Student: The target is an ACT domain-containing protein from a Planctomycetota bacterium, possibly just one domain of it: MMEKRTQLSIAMENAPGQLGRLCRVLTQADVNIRGMCVSDATDVSVIRVLVSDTPAAEQALRQAGFAFTLQEVLVVTLDDRPGALEDLAVRLGQAGVNVHYLYGAANGAEGKAQLVLRVSDVETASEILSD

The starting design is a 76-residue minibinder: ESFIEKAKRIARALKEEPGEDVELLEEHESDKGSFVVFRVKEGKNEFFLVFRRYGPGEPEEIHTFDDEEDRKKVYQ

Backbone model:
């Protein structure tokens, strides 16, 4: 199972309390965080987030003065079992698709794991994962 | 840290993301206000980040546009 989604990448000062401020902005906009990953930081971190309502999050972030960019990502649902991620990674590698990063996302299905993947070639990855 | 320097520092962090190309297009500083414009390319997508402050002590604004004509309306 695979779905193309839009991820937000949000620039944020790398300081205590800053994640809380970001989360409050999204909470006040009634936006749930489905998955989140913090990128490397010296003084400005990039917070990668998958949300329940991307347009609402964009509006709230603009109003709060956050800089952000948008990326196309793949949300993949796997069986929560040994080897499921290995099978995915091998298939992508054989097709020449690099995985820049991945992170977990909230899921509602027992026995399933949901992952967000940022890949070098979304179209090729999408074709492979449609199988 | 000046407004312009802050905007560039933020853009540099975003440029380090895989698969993103962030390019400075324009910057302007005057007594009527300051702005900095970056083009962001990610795969087939292109959009613009505009950092703007209308004068010293005024609030800093950040705008995102997917249309070049629309971004120019912010800073003329």
């Amino acid at each position: 199972m695979m779905e193309k989604r839009t991820q937000l990448s949000i620039a944020m000062e790398n300081a205590p309390g800053q994640l809380g401020r970001l989360c409050r902005v999204l909470t006040q906009a009634d936006v749930n965080i489905r998955g989140m990953c913090v990128s490397d930081a010296t003084d400005v971190s990039v917070i990668r987030v998958l949300v329940s309502d991307t347009p609402a999050a964009e509006q709230a972030l603009r109003q709060a003065g956050f800089a952000f960019t948008l990326q196309e990502v793949l949300v993949v649902t796997l069986d929560d079992r040994p080897g499921a991620l290995e099978d995915l990674a091998v298939r992508l590698g054989q097709a020449g698709v690099n995985v820049h990063y991945l992170y977990g996302a909230a899921n509602g299905a027992e026995g399933k794991a949901q992952l967000v993947l940022r890949v070098s070639d979304v179209e090729t990855a999408s074709e492979i994962l449609s199988d | 840290e000046s407004f312009i320097e802050k905007a560039k520092r933020i853009a540099r962090a975003l440029k380090e993301e895989p698969g993103e190309d962030v390019e400075l297009l324009e910057e302007h500083e005057s007594d009527k206000g300051s702005f900095v414009v970056f083009r962001v390319k990610e795969g087939k997508n292109e959009f613009f980040l505009v950092f703007r402050r209308y004068g010293p002590g005024e609030p800093e604004e950040i705008h995102t546009f997917d249309d070049e004509e629309d971004r120019k309306k912010v800073y003329q």

Where do they meet?

Tutor: Every structure and binding effect here is computed, and nothing is measured. The binder's first helix lies against the target's Ala11, Glu13, Asp43 and Val44. The following loop reaches the target's Arg48, His100, Tyr101 and Arg118, while the binder's strands cover the target stretch from Phe66 to Gln71.

Student: In the binder's first strand, Glu20 hydrogen-bonds to the target's Thr69 and Gln71 and rests against Gln71. What does E20N do?

Tutor: Computed binding goes up sharply, and this mutant becomes the parent sequence. Asn20 keeps both hydrogen bonds but rests against Thr69. Elsewhere, the binder's Leu14 gains contact with the target's Ala67 and Phe68, and its Lys6 forms a salt bridge with the target's Glu13, although some other packing is lost. The shorter, neutral side chain may let the surfaces settle together better.

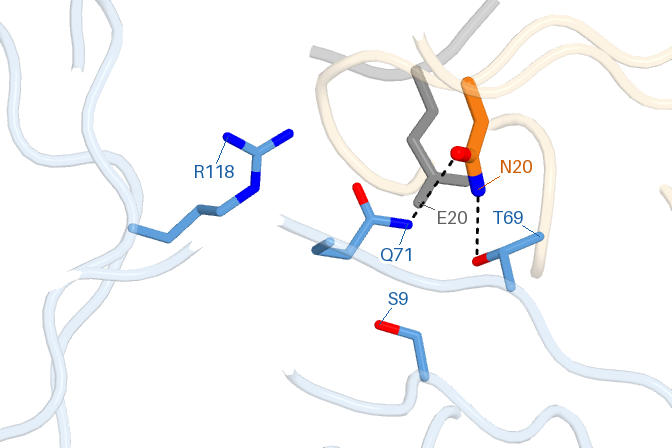
E20N with the target's Ser9, Thr69, Gln71 and Arg118, showing the old side chain in gray, the new one in orange and target residues in blue. Each close-up shows one of several predicted models, with close polar atoms joined by dashes; the discussion ignores those that don't recur across predictions.

Student: Phe47, in the binder's third strand, lies against the target's Thr69. How does F47D fare?

Tutor: It is predicted to be severely damaging. Asp47 only grazes the target's Arg62, and the binder's Leu14 and Glu17 lose the target's Phe68 and Ser9, respectively. A short, charged group probably cannot replace the broad packing surface of the ring.

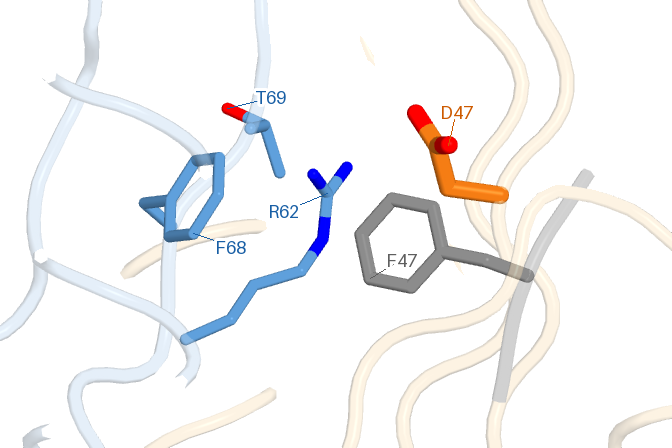
F47D with the target's Arg62, Phe68 and Thr69.

Student: In the parent sequence, Val40 of the second strand just brushes the target's Thr69. What about V40A?

Tutor: Computed binding goes down. Ala40 still brushes Thr69, but the binder's Glu42 loses its hydrogen bond to the backbone of the target's Leu70, and the binder's Leu14 leaves the target's Phe68. Valine suits strands better than alanine, so it may matter by supporting neighboring residues.

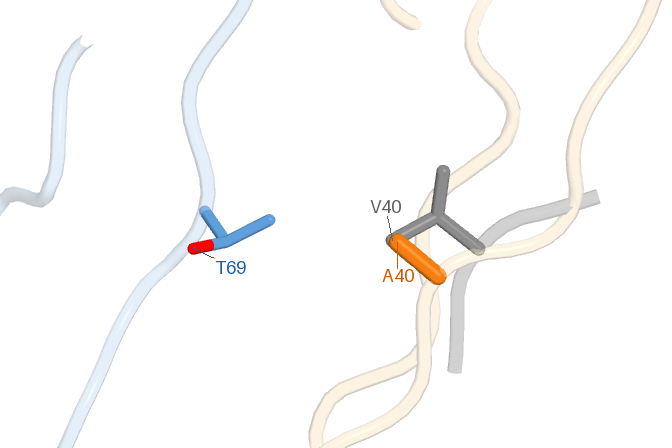
V40A beside the target's Thr69.

Student: Ile62, in the binder's fourth strand, touches the target's Gly65 and Ala67. What happens with I62V?

Tutor: This substitution is predicted to be highly damaging. Val62 touches the same residues and the target's Phe66 too, so its own contacts don't explain the drop. The binder's Leu14 and Glu42 suffer the same losses as with V40A, which suggests that removing even one carbon can shift the wider fit.

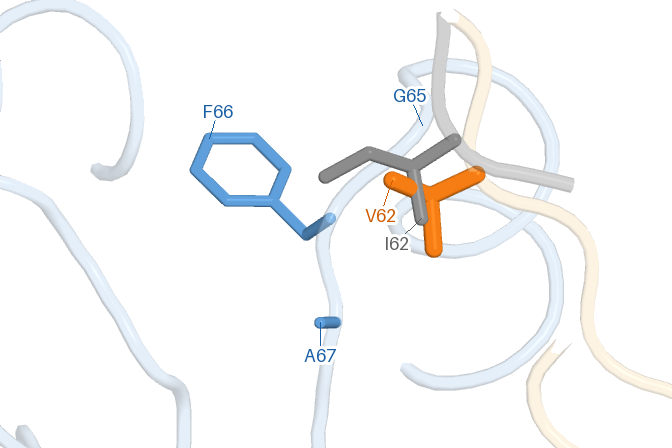
I62V with Gly65, Phe66 and Ala67 of the target.

Student: The binder's Glu42, in the second strand, sits against the target's Thr69 and Leu70 and makes that backbone hydrogen bond. And E42S?

Tutor: It is predicted to be advantageous, so the parent sequence now carries E20N and E42S. Ser42 retains the Thr69 contact and the backbone bond, and adds a hydrogen bond to the target's Gln71. The binder's Glu17 also gains a hydrogen bond to the target's Tyr101 while leaving Val46. A small hydroxyl seems to fit this strand's polar groups better than a long acid does.

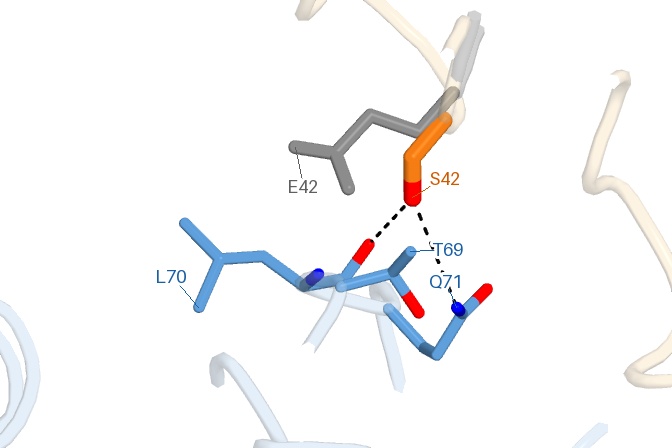
E42S with the target's Thr69, Leu70 and Gln71.

Student: The binder's Phe47 still rests on the target's Thr69. What is the result of F47A?

Tutor: Computed binding goes down. Ala47 hardly reaches the target's Phe68 and Thr69, and the binder's Leu14 loses the target's Ala67 and Phe68. Since alanine brings no charge, the missing bulk is a likely cause.

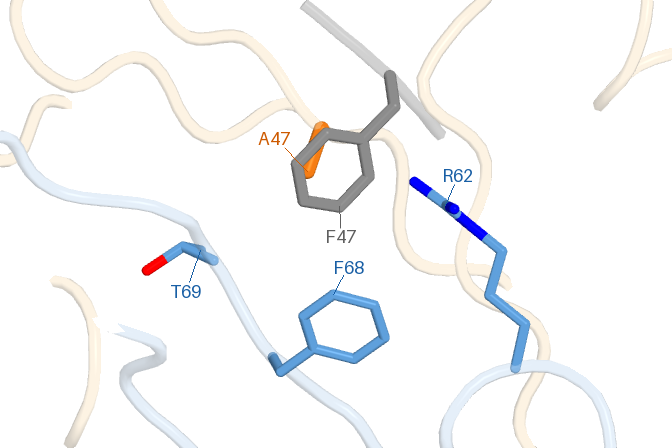
F47A near the target's Arg62, Phe68 and Thr69.

Student: Val74, in the binder's second helix, has no lasting contact with the target. What does V74L change?

Tutor: It is predicted to be tolerated, with about the same computed binding, and the parent sequence stays. Leu74 has no lasting contact either, so its extra carbon presumably adds nothing to the interface.

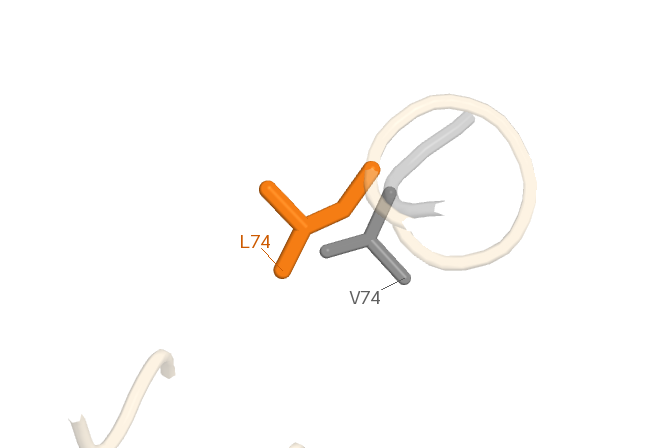
V74L, with no target residue close enough to draw.

Student: Glu5, in the binder's first helix, also lacks a steady target partner. How about E5Q?

Tutor: Computed binding is essentially unchanged, and Glu5 is kept. Gln5 finds no partner, suggesting that the charge here matters little to the target.

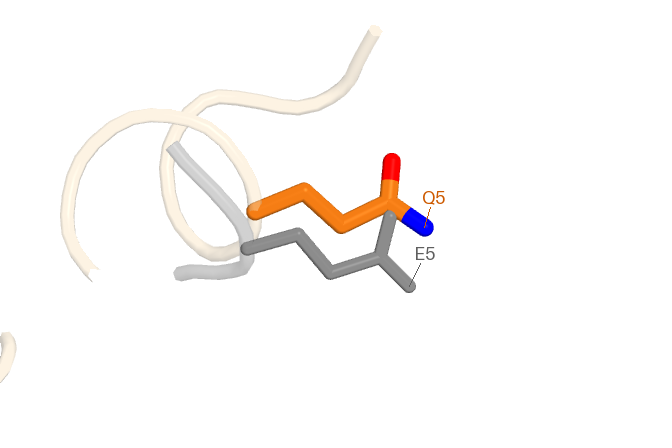
E5Q, with no target residue within drawing range.

Student: Arg53, in the binder's third strand, makes no consistent target contact. What follows from R53Q?

Tutor: This mutant is predicted to be tolerated, though it isn't carried forward. Gln53 doesn't engage the target, and there was apparently no interface salt bridge to lose.

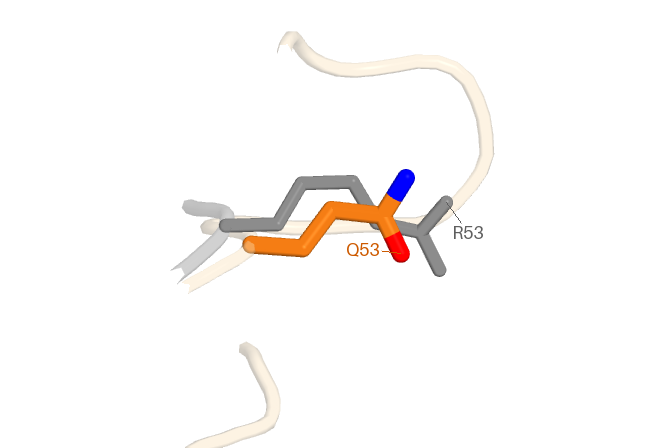
R53Q, with no target residue near enough to show.

Student: And I4V, at a position in the binder's first helix that has no stable contact with the target?

Tutor: Computed binding holds about level, and the parent sequence keeps Ile4. Val4 likewise stays off the target. This is the same chemical change as I62V, so location probably accounts for the different outcomes.

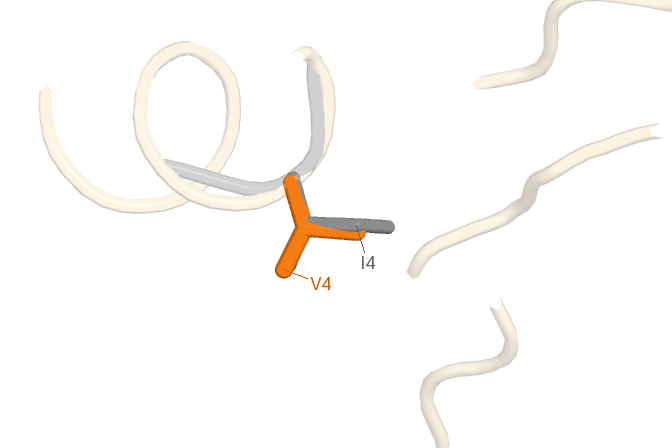
I4V, with the target's residues too distant to draw.

Student: Asp66, in a binder loop, forms a salt bridge with the target's Arg62. What does D66Y do?

Tutor: The substitution is predicted to be damaging. Tyr66 hydrogen-bonds to Arg62, but a neutral hydroxyl is probably a poorer partner for arginine than a negatively charged carboxylate.

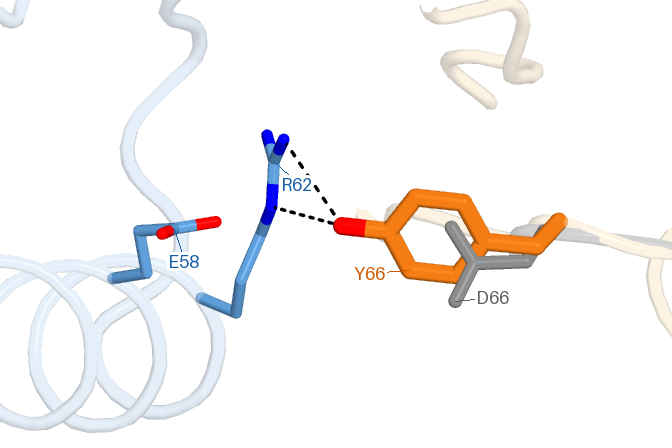
D66Y with the target's Glu58 and Arg62.

Student: Returning to the binder's Phe47 and its contact with the target's Thr69, how does F47E fare?

Tutor: Computed binding goes down. Glu47 does lie against the target's Thr69 and Leu70, and hydrogen-bonds to the Leu70 backbone. However, the binder's Leu14 loses the target's Ala67 and Phe68. That loss, or the cost of drawing a charge out of water, may outweigh the new contacts.

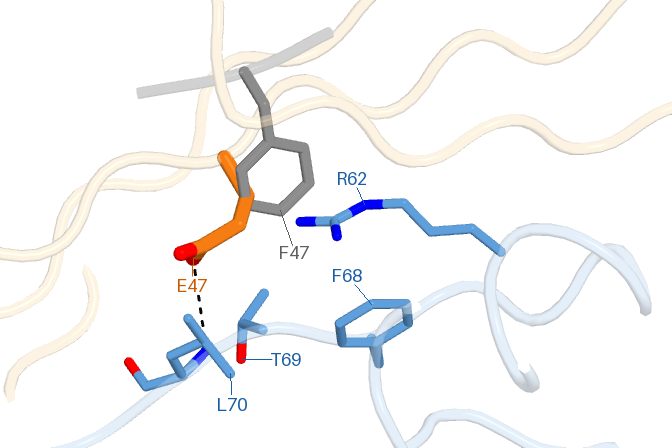
F47E with the target's Arg62, Phe68, Thr69 and Leu70.

Student: What about D66V, at the binder aspartate that pairs with the target's Arg62?

Tutor: It is predicted to be damaging. Val66 has no steady target contact, and the binder's Leu14 slips off the target's Phe68. Both neutral replacements fall short, which points to the negative charge as the useful feature.

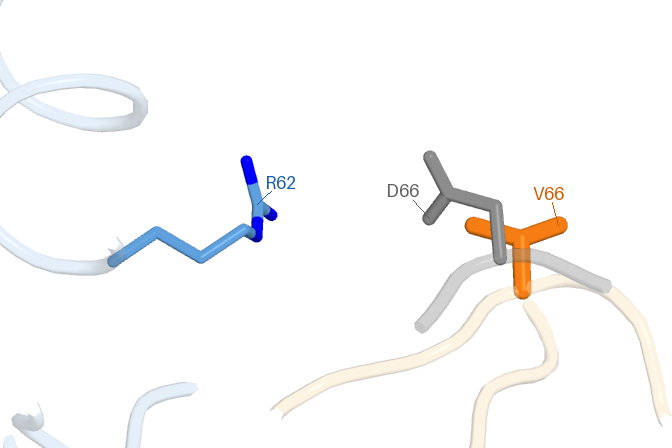
D66V beside the target's Arg62.

Student: Glu17, in the loop after the binder's first helix, forms salt bridges with the target's Arg48 and Arg118. It also hydrogen-bonds to the target's Ser9 and Tyr101, and lies against both and Gln71. What happens with E17G?

Tutor: Computed binding goes down steeply. Gly17 keeps no steady contact. The binder's Glu16 picks up the target's Ser9, while the binder's Arg9 loses its salt bridge to the target's Glu13. Removing the side chain likely takes away an anchor and lets the interface rearrange.

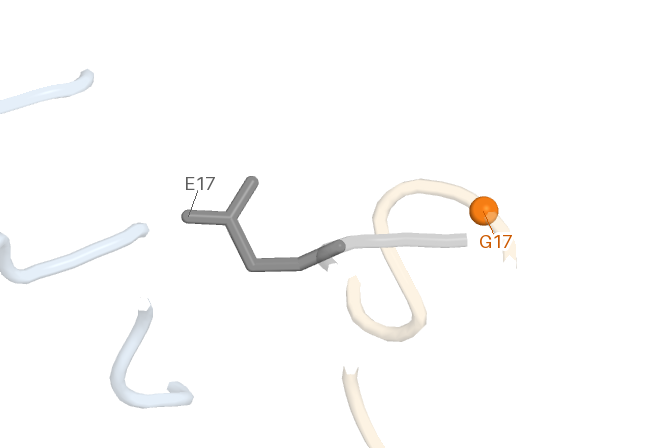
E17G, with the old binder laid onto the new pose and no target residue close enough to draw.

Student: E17D shortens that binder side chain, which reaches the target's arginines, Ser9, Gln71 and Tyr101, but keeps its charge. What is predicted?

Tutor: This mutant is predicted to be damaging. Asp17 preserves the salt bridges and the Ser9 hydrogen bond, but no longer meets Tyr101 or Gln71. Glutamate's extra reach appears to matter.

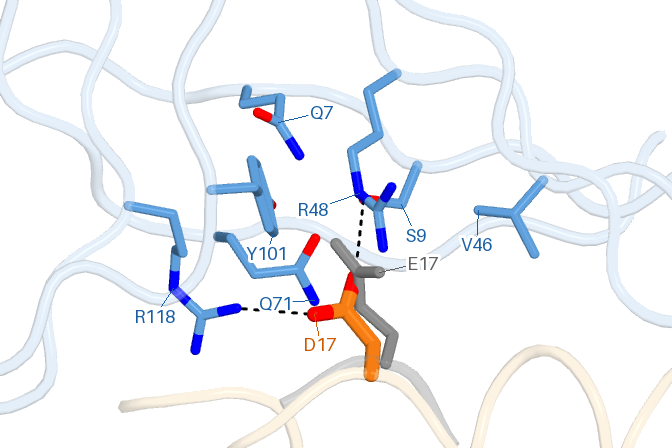
E17D among the target's Ser9, Arg48, Gln71, Tyr101 and Arg118.

Student: E17Q keeps the length of the binder's Glu17 and removes the charge that pairs with the target's arginines. How does it do?

Tutor: Computed binding goes down. Gln17 touches the target's Val46 and hydrogen-bonds to its Arg48, but the salt bridges are gone. Length alone seems insufficient beside these positive charges.

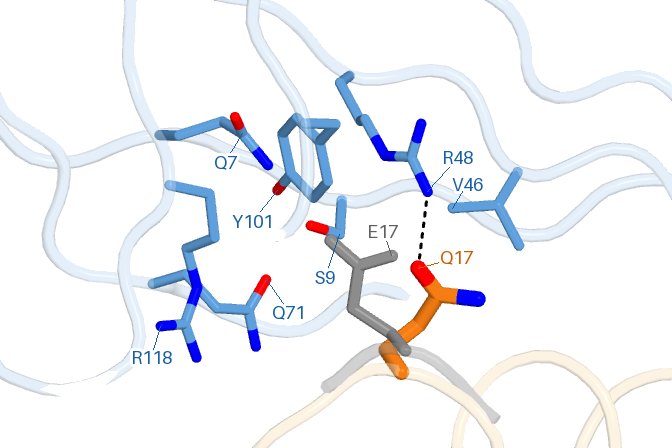
E17Q among the target's Ser9, Val46, Arg48, Tyr101 and Arg118.

Student: And E17N, which puts a shorter, neutral amide where the binder's glutamate meets the target's Arg48, Tyr101 and Arg118?

Tutor: It is predicted to be severely damaging, and Glu17 stays. The mutant's placement on the target is too uncertain to describe its contacts. Losing both charge and reach plausibly explains why asparagine, like glycine, fares worse than aspartate or glutamine.

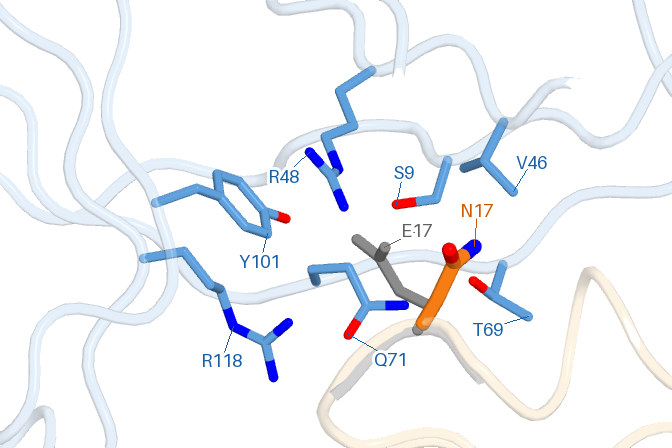
E17N laid onto the earlier design's pose, with target residues including Ser9, Arg48, Tyr101 and Arg118.

Student: Which design comes out best overall?

Tutor: The one carrying E20N and E42S. Its computed binding is far above that of the starting design, and its interface is predicted with confidence.

Its sequence is: ESFIEKAKRIARALKEEPGNDVELLEEHESDKGSFVVFRVKSGKNEFFLVFRRYGPGEPEEIHTFDDEEDRKKVYQ

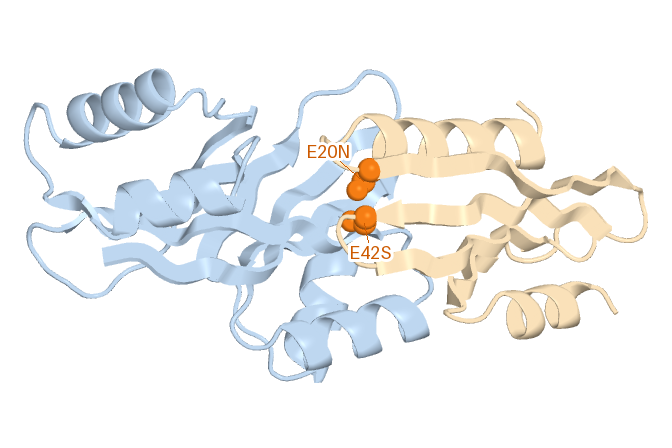
The whole final complex, with the target in pale blue, the binder in pale orange and the side chains changed by E20N and E42S as orange spheres.

Student: So what does this target want from a binder?

Tutor: The predictions favor compact, neutral hydrogen-bonding side chains facing the target strand from Thr69 to Gln71, namely the binder's Asn20 and Ser42. Opposite the target's arginines they favor acids. The binder's Glu17 has the charge for the target's Arg48 and Arg118 and the reach for its Tyr101, while the binder's Asp66 pairs with the target's Arg62.

They also favor keeping the hydrophobic bulk of the binder's Val40, Phe47 and Ile62. Contact between the binder's Leu14 and the target's Phe68 disappears in several mutants predicted to be damaging, so it may mark a good fit, although Leu14 itself is never varied.

The changes to avoid, by these predictions, are shrinking binder positions 40, 47 or 62, putting an acid at 47, neutralizing 17 or 66, and shortening 17. The mild substitutions at binder positions 4, 5, 53 and 74, away from the target, leave computed binding about where it is.